Interviewer: The target is a cAMP-binding protein from Rhodospirillales, possibly a single domain of it: MSDTAGTPGLQRVFPRGTVIFKEGDTGHEAYLLQQGTVRIFKTTAGRKITIGRVWPFQVFGEMALLDDSPRMATALVDDDATCLVLTKEAIRTMMDQAPPGLNTLIQSLLATIRELGDDLADARSSLADHGVE

The starting design is an 89-residue helical minibinder: MSVFEEAQEFLQDQAEQAKKVLNDFEYIELLILDGLVMELAKLADEISEFVSKEDMEEFKKEFAKALKKNDFKGIVKLFKNLFKKVKNQ

Predicted structure:
Amino acid sequence: MSDTAGTPGLQRVFPRGTVIFKEGDTGHEAYLLQQGTVRIFKTTAGRKITIGRVWPFQVFGEMALLDDSPRMATALVDDDATCLVLTKEAIRTMMDQAPPGLNTLIQSLLATIRELGDDLADARSSLADHGVE
Amino acid sequence: MSVFEEAQEFLQDQAEQAKKVLNDFEYIELLILDGLVMELAKLADEISEFVSKEDMEEFKKEFAKALKKNDFKGIVKLFKNLFKKVKNQ
Repeated sequence: MSDTAGTPGLQRVFPRGTVIFKEGDTGHEAYLLQQGTVRIFKTTAGRKITIGRVWPFQVFGEMALLDDSPRMATALVDDDATCLVLTKEAIRTMMDQAPPGLNTLIQSLLATIRELGDDLADARSSLADHGVE
Repeated sequence: MSVFEEAQEFLQDQAEQAKKVLNDFEYIELLILDGLVMELAKLADEISEFVSKEDMEEFKKEFAKALKKNDFKGIVKLFKNLFKKVKNQ
């Protein structure tokens, strides 16, 4: 029986104020935002720092599934959101069917994002120590 | 215009056109790649306060060229070079 209207794992609605996932959690799903807005933030030194926003037709939460890392940030719904839910199995199936080298490219991008994130953190620590500006 | 906003505009238009010819798997794969490029763009915007205006403008110009060519290896190199300027200070 095919029941696309009743398949909860394909589409999910999140009311504003919902926390879809929290920084540090184990990731089980990624999301393709179809409507609404989602805010991405981290807690640093006890403060919440908004590091980005997700608009419709963007994927978020994928990094935790692509390399089995903990969630890098908290995802909070700003406007009622409709998402396509991408399970770890669905992503694995897509990667198994992907053109040669796509997985290598994705791993290269992930590694680069993490490396540069560390570099940014280092730069901010150095600035704070020197009191410049 | 921020690096994030420029990337978002270009990638969203590219993805809209690609949806017309890509199957669902290929389309979601493209959106995942676009999402990773968008994460890099956020990092570039955040590091911009440590980089000269001249270097930032040159970076944006080269990034736009790499996006048009779908040169993801070139994109990785451009971002690493941008951040290397900060590390060397």

Where does it sit?

Designer: Along a largely hydrophobic surface formed by target helices and neighboring strands. The binder's second helix supplies most of the contact, flanked by its first and fourth. Every complex here is a computed model, so structures and binding outcomes alike are predictions rather than measurements.

Interviewer: The first step edits the binder with F4T/K87Y. Does that disrupt its association with the target?

Designer: No, predicted association is about the same, so the starting design remains the current lead. Binder position 4, in helix 1, loses its contact with target W55. In helix 4, Y87 trades lysine's salt bridge to target D119 for hydrogen bonds to the same residue, which may compensate.

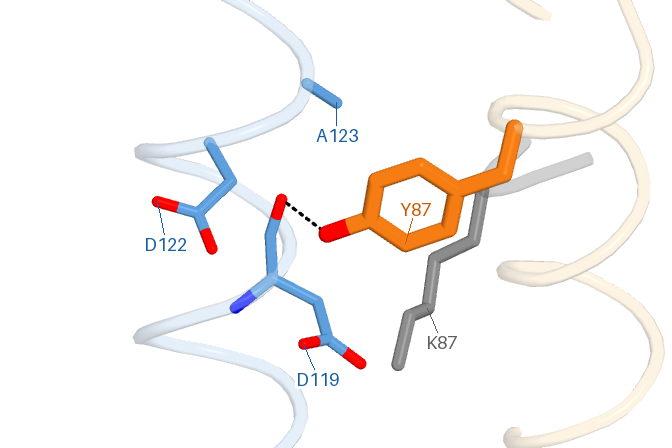
Binder edit K87Y near target D119, D122 and A123, with the old side chain gray, the new one orange and target residues blue. The close-ups each come from a single predicted structure, whose polar contacts are dashed; the text counts only contacts that most of the models share.

Interviewer: Would the Q8Y/F25Y/E29D/L43H variant be preferred over the current lead?

Designer: No, the lead is predicted to bind far better. In it, binder Q8 touches target W55, while binder F25, E29 and L43 lie against target residues including M94, L102 and I113, respectively. Histidine may be too polar for the site at 43, but the variant cannot be placed reliably, and no single edit can be blamed.

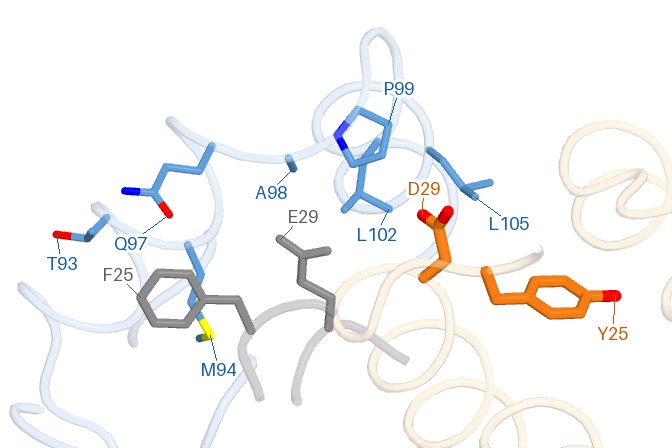
Binder edits F25Y/E29D, laid onto the earlier design's pose, near target M94, Q97, A98 and L102.

Interviewer: Is I32M/G35L/L36K/K87Y harmful or helpful to the complex?

Designer: Very harmful in the prediction, leaving no dependable binding arrangement. Binder I32 originally meets target V59, and binder L36 sits among target I106, L109 and I113. Burying a lysine there is plausibly costly, although the added bulk at binder position 35 could also matter.

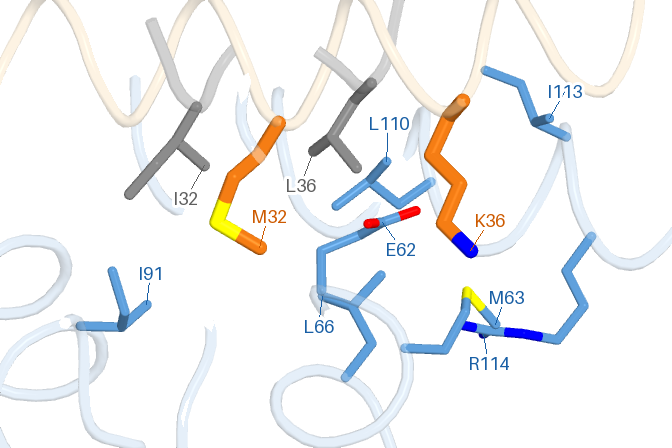
Binder edits L36K/I32M with target E62, M63, L110 and I113.

Interviewer: Does E39D alone disrupt association?

Designer: No, computed association is essentially unaffected, and the lead stays. The shorter acid still rests against target I113. It also lies near the like charge of target E62, apparently at little cost.

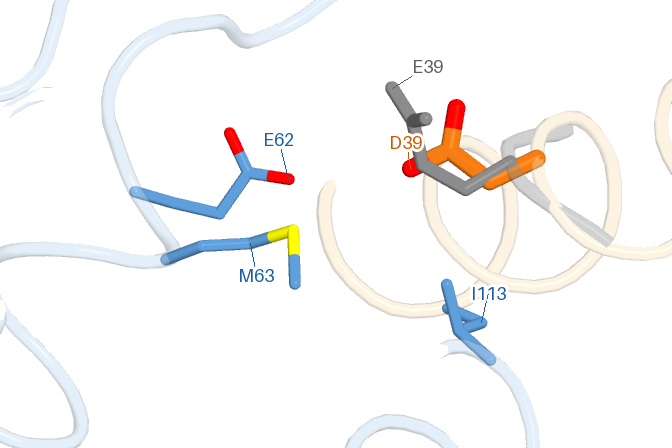
Binder edit E39D beside target E62, M63 and I113.

Interviewer: Would L33F/I47T be preferred for engaging the target?

Designer: No, the lead is expected to bind much better. Binder F33 keeps leucine's contacts with target L102 and L105 and adds I106 and L109, while binder T47 only grazes target L120, where isoleucine nestled. The ring may fit awkwardly, or the lost hydrophobic cover may dominate. Extra contacts do not guarantee a better design.

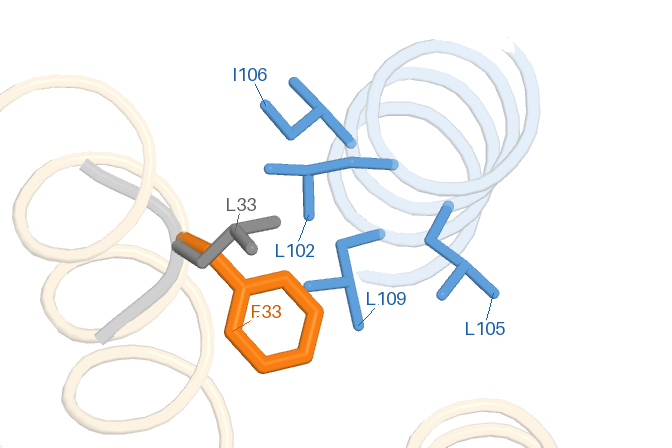
Binder edit L33F among target L102, L105, I106 and L109.

Interviewer: Is L11H harmful or helpful?

Designer: Helpful, by prediction, and it becomes the current lead. Leucine at this helix 1 position has no consistent target contact, whereas histidine hydrogen bonds to the backbone of target F57, in a strand. Backbone offers a polar partner even at a hydrophobic residue. That bond probably explains the gain, which comes despite binder F4 leaving target W55.

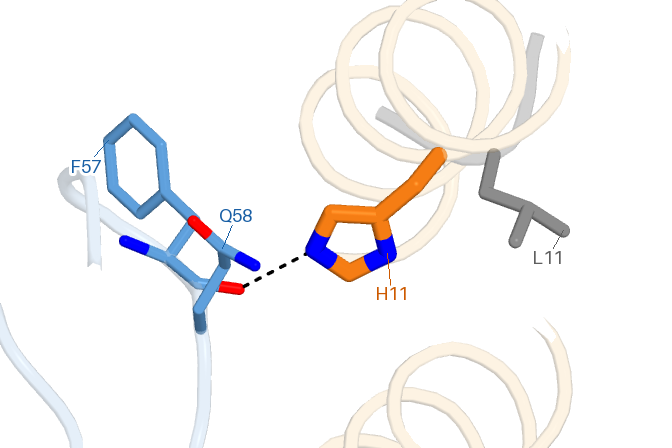
Binder edit L11H beside target F57 and Q58.

Interviewer: Does L31I/I32W/L36M/L43I disrupt this lead's association?

Designer: Yes, predicted association is severely disrupted, with no trustworthy placement. In the lead, binder L31 and I32 meet target V59, and binder L36 and L43 flank target I113. All the replacements are hydrophobic, so shape may be the problem: tryptophan is bulky, and isoleucine branches close to the backbone.

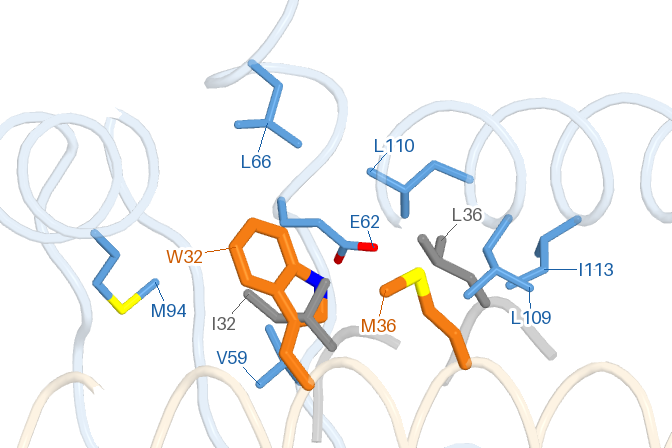
Binder edits L36M/I32W with target V59, E62, L109 and I113.

Interviewer: Would E29P/L36A be preferred over the lead?

Designer: Yes, it is predicted to bind better, and both edits are carried forward. Binder P29 keeps target M94 but gives up A98 and L102. Binder A36 retains only target L109 from leucine's broad hydrophobic patch. These shrinking contacts don't explain the gain. Removing a charge from nonpolar surroundings might help, but neither edit is tested alone.

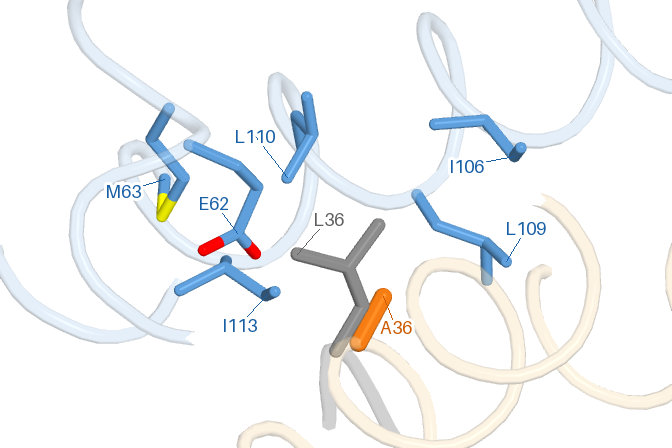
Binder edit L36A facing target M63, I106, L109 and I113.

Interviewer: Is P29Q/E46D/E49P/F50L harmful or helpful?

Designer: Strongly harmful to the modeled complex. Binder Q29 gains a hydrogen bond to the backbone of target M94, and binder D46 keeps the salt bridge to target R124. However, L50 loses phenylalanine's contacts with target A123, R124 and L127, and proline at 49 may distort the binder's helix. Either could outweigh the new bond.

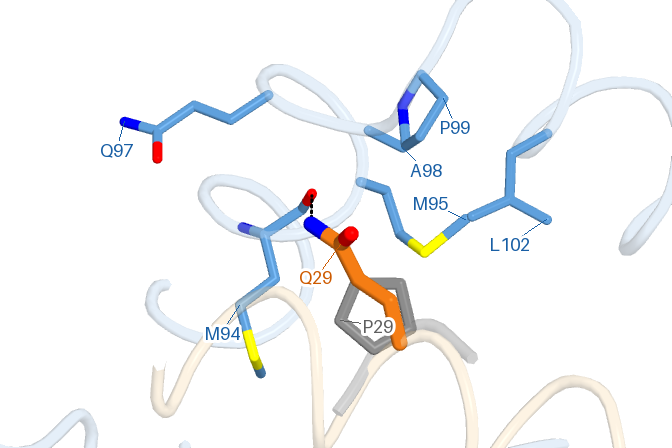
Binder edit P29Q near target M94, A98 and L102.

Interviewer: Does Q12M/A36L/E46D/A66L disrupt association?

Designer: No, association is predicted to improve, making this the current lead. Restored binder L36 reaches target M63, I106, L109 and I113, and binder D46 still pairs with target R124. Binder K42 also gains a hydrogen bond to the backbone of target I51. The binder's M12 and L66 make no lasting target contact. Refilling the hydrophobic patch is a plausible contributor, though the credit cannot be divided.

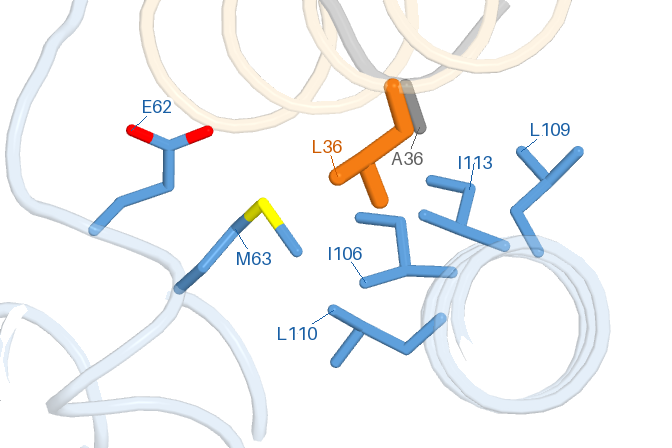
Binder edit A36L among target M63, I106, L109 and I113.

Interviewer: Would M38F/F72L be preferred?

Designer: No, the lead has far better predicted binding. Binder F38 touches target Q58, as methionine does, but binder L72 hardly reaches target L105, and binder L40 loses target T112. The aromatic ring at 72 may help seat helix 4, though a cost from F38 cannot be excluded.

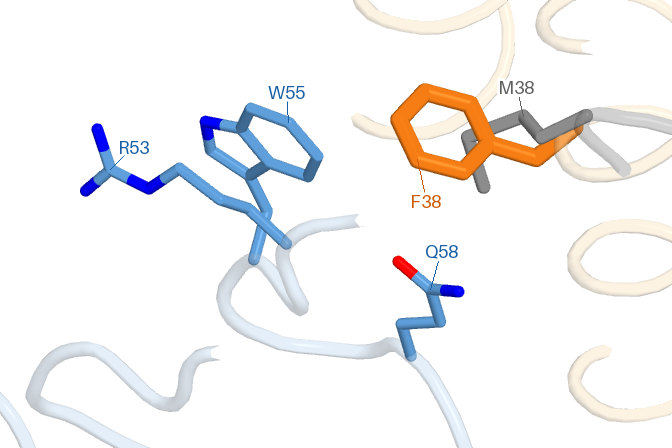
Binder edit M38F near target R53, W55 and Q58.

Interviewer: Is P29G/I32S/L36S/L43E harmful or helpful?

Designer: Very harmful, according to the model, which finds no convincing fit. The original residues cover a hydrophobic stretch including target M94, V59, I106 and I113. Serines and a glutamate would cover it poorly, and glycine may loosen the binder's helix.

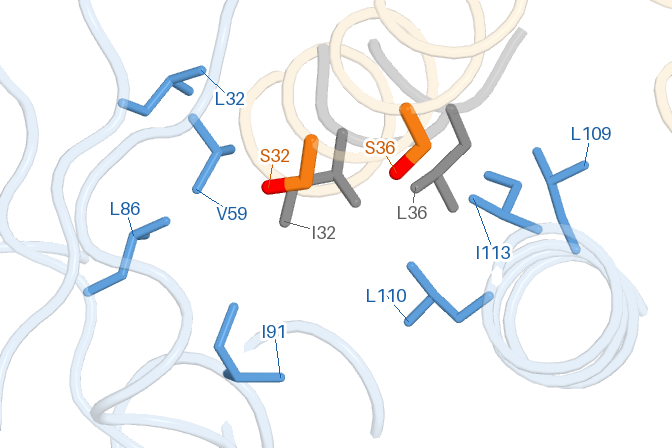
Binder edits L36S/I32S with target V59, L109, L110 and I113.

Interviewer: Does P29G/L36T/L43E/E49P disrupt association?

Designer: Yes, drastically in the prediction, and the placement is again uncertain. Keeping binder I32 is not enough. Glutamate would put a charge where binder L43 meets target I113, L116 and G117, while threonine makes position 36 smaller and more polar. Glycine and proline may also destabilize helix 2.

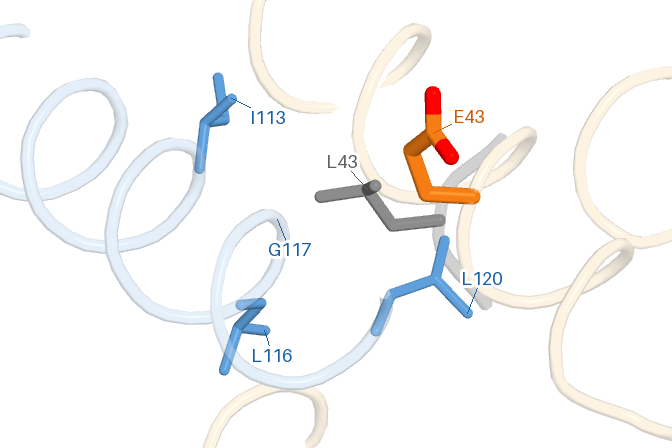
Binder edit L43E, laid onto the earlier design's pose, near target I113, L116, G117 and L120.

Interviewer: Would L40N be preferred over the lead?

Designer: No, neither is predicted to bind better, so leucine stays. It lies against target T112 and I113. Asparagine keeps the I113 contact and hydrogen bonds to target T112 and the backbone of target L109. A polar group seems tolerable here when it finds partners.

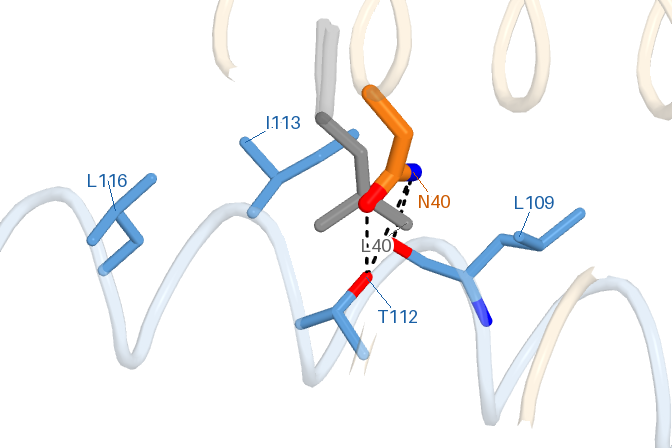
Binder edit L40N beside target L109, T112 and I113.

Interviewer: Is D46T/F72D harmful or helpful?

Designer: Harmful, by a large computed margin. Binder T46 still touches target L120 but loses the salt bridge to target R124, and the neighboring binder I47 and F50 lose contacts too. Binder D72 sets a charge against target L105 in place of a hydrophobic ring. Either edit could be responsible.

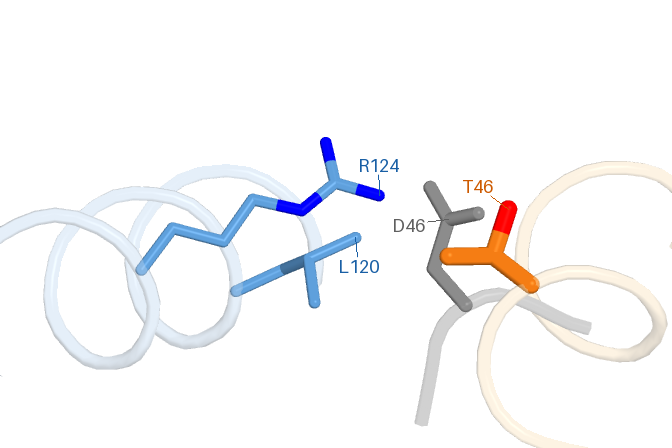
Binder edit D46T near target L120 and R124.

Interviewer: Does H11N/V37L disrupt association?

Designer: Yes, predicted association is weaker. Binder N11 fails to keep histidine's hydrogen bond to the target F57 backbone, perhaps because it is shorter. Binder L37 loses valine's marginal touch on target L109. The result fits a useful role for H11, although this step doesn't isolate it.

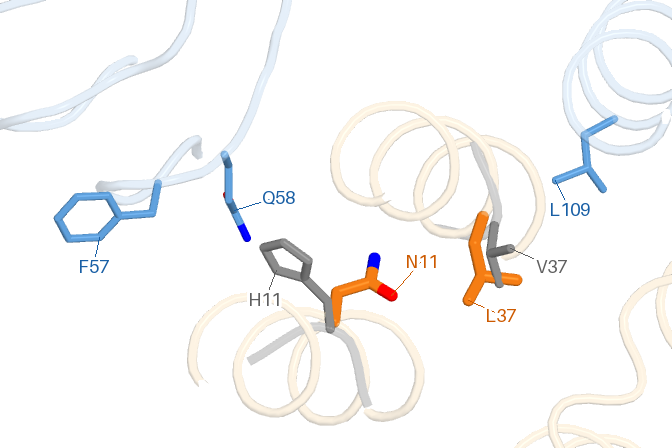
Binder edits H11N/V37L with target F57, Q58 and L109.

Interviewer: Would L40Q/L43M be preferred?

Designer: No, the lead is expected to bind far better. Binder Q40 still meets target T112 and I113, but without the hydrogen bonds asparagine makes. Binder M43 keeps target I113 and L116 while losing G117. Farther along, binder K42 loses its hydrogen bond and F50 much of its packing. An unpaired amide or a shifted helix could account for the drop.

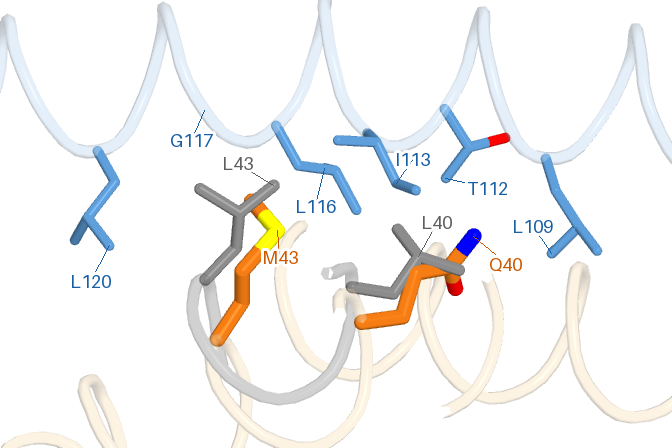
Binder edits L43M/L40Q with target T112, I113, L116 and G117.

Interviewer: Is F72Y harmful or helpful?

Designer: Neither; the prediction is roughly neutral, and the edit is not kept. Tyrosine preserves the ring's contact with target L105. Binder K80 gains a salt bridge to target E115 while binder D46 loses its own to target R124, suggesting that the latter is not indispensable.

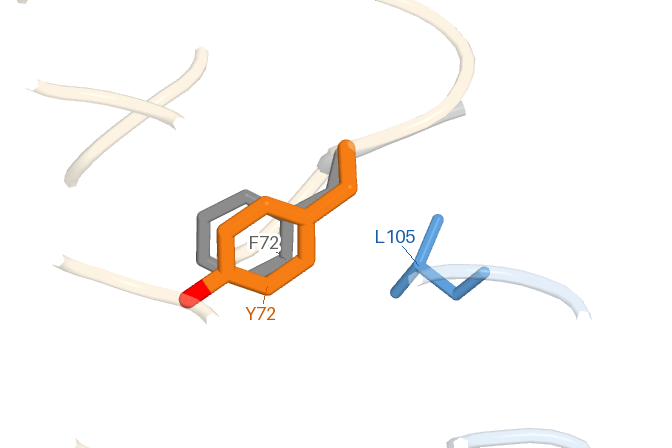
Binder edit F72Y beside target L105.

Interviewer: Which design comes out best overall?

Designer: The one carrying L11H/Q12M/E29P/E46D/A66L, with position 36 back at leucine. It is predicted to bind far better than the start, and its interface is modeled with confidence. Its sequence is: MSVFEEAQEFHMDQAEQAKKVLNDFEYIPLLILDGLVMELAKLADDISEFVSKEDMEEFKKEFAKLLKKNDFKGIVKLFKNLFKKVKNQ

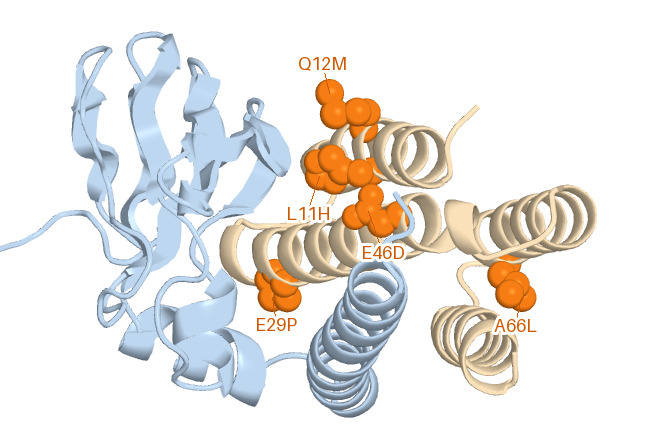
The whole final complex, with the target pale blue, the binder pale orange and side chains that differ from the start as orange spheres.

Interviewer: What does this target want from a binder?

Designer: The predictions favor a well-fitted hydrophobic face on helix 2. Binder I32, L33, L36 and L43 cover target V59 and the helical surface from L102 to G117. Binder I47 and an aromatic F50 extend that cover toward target L127, while binder F25, I28 and P29 gather around target M94. Position 36 accepts alanine alongside E29P, so full bulk there is not essential.

Around that face, they favor histidine at binder position 11 to reach the target F57 backbone, and an aromatic ring at binder position 72 against target L105. Either acid at binder position 46 can pair with target R124, though individual salt bridges appear exchangeable. Binder position 40 takes leucine or a hydrogen-bonded asparagine.

What to avoid is less certain, because it comes from combined edits. The predictions disfavor variants that put charges or unpaired polar groups on the hydrophobic face, add large rings at binder positions 32 or 33, replace L43, remove the rings at 50 or 72, or place proline late in helix 2.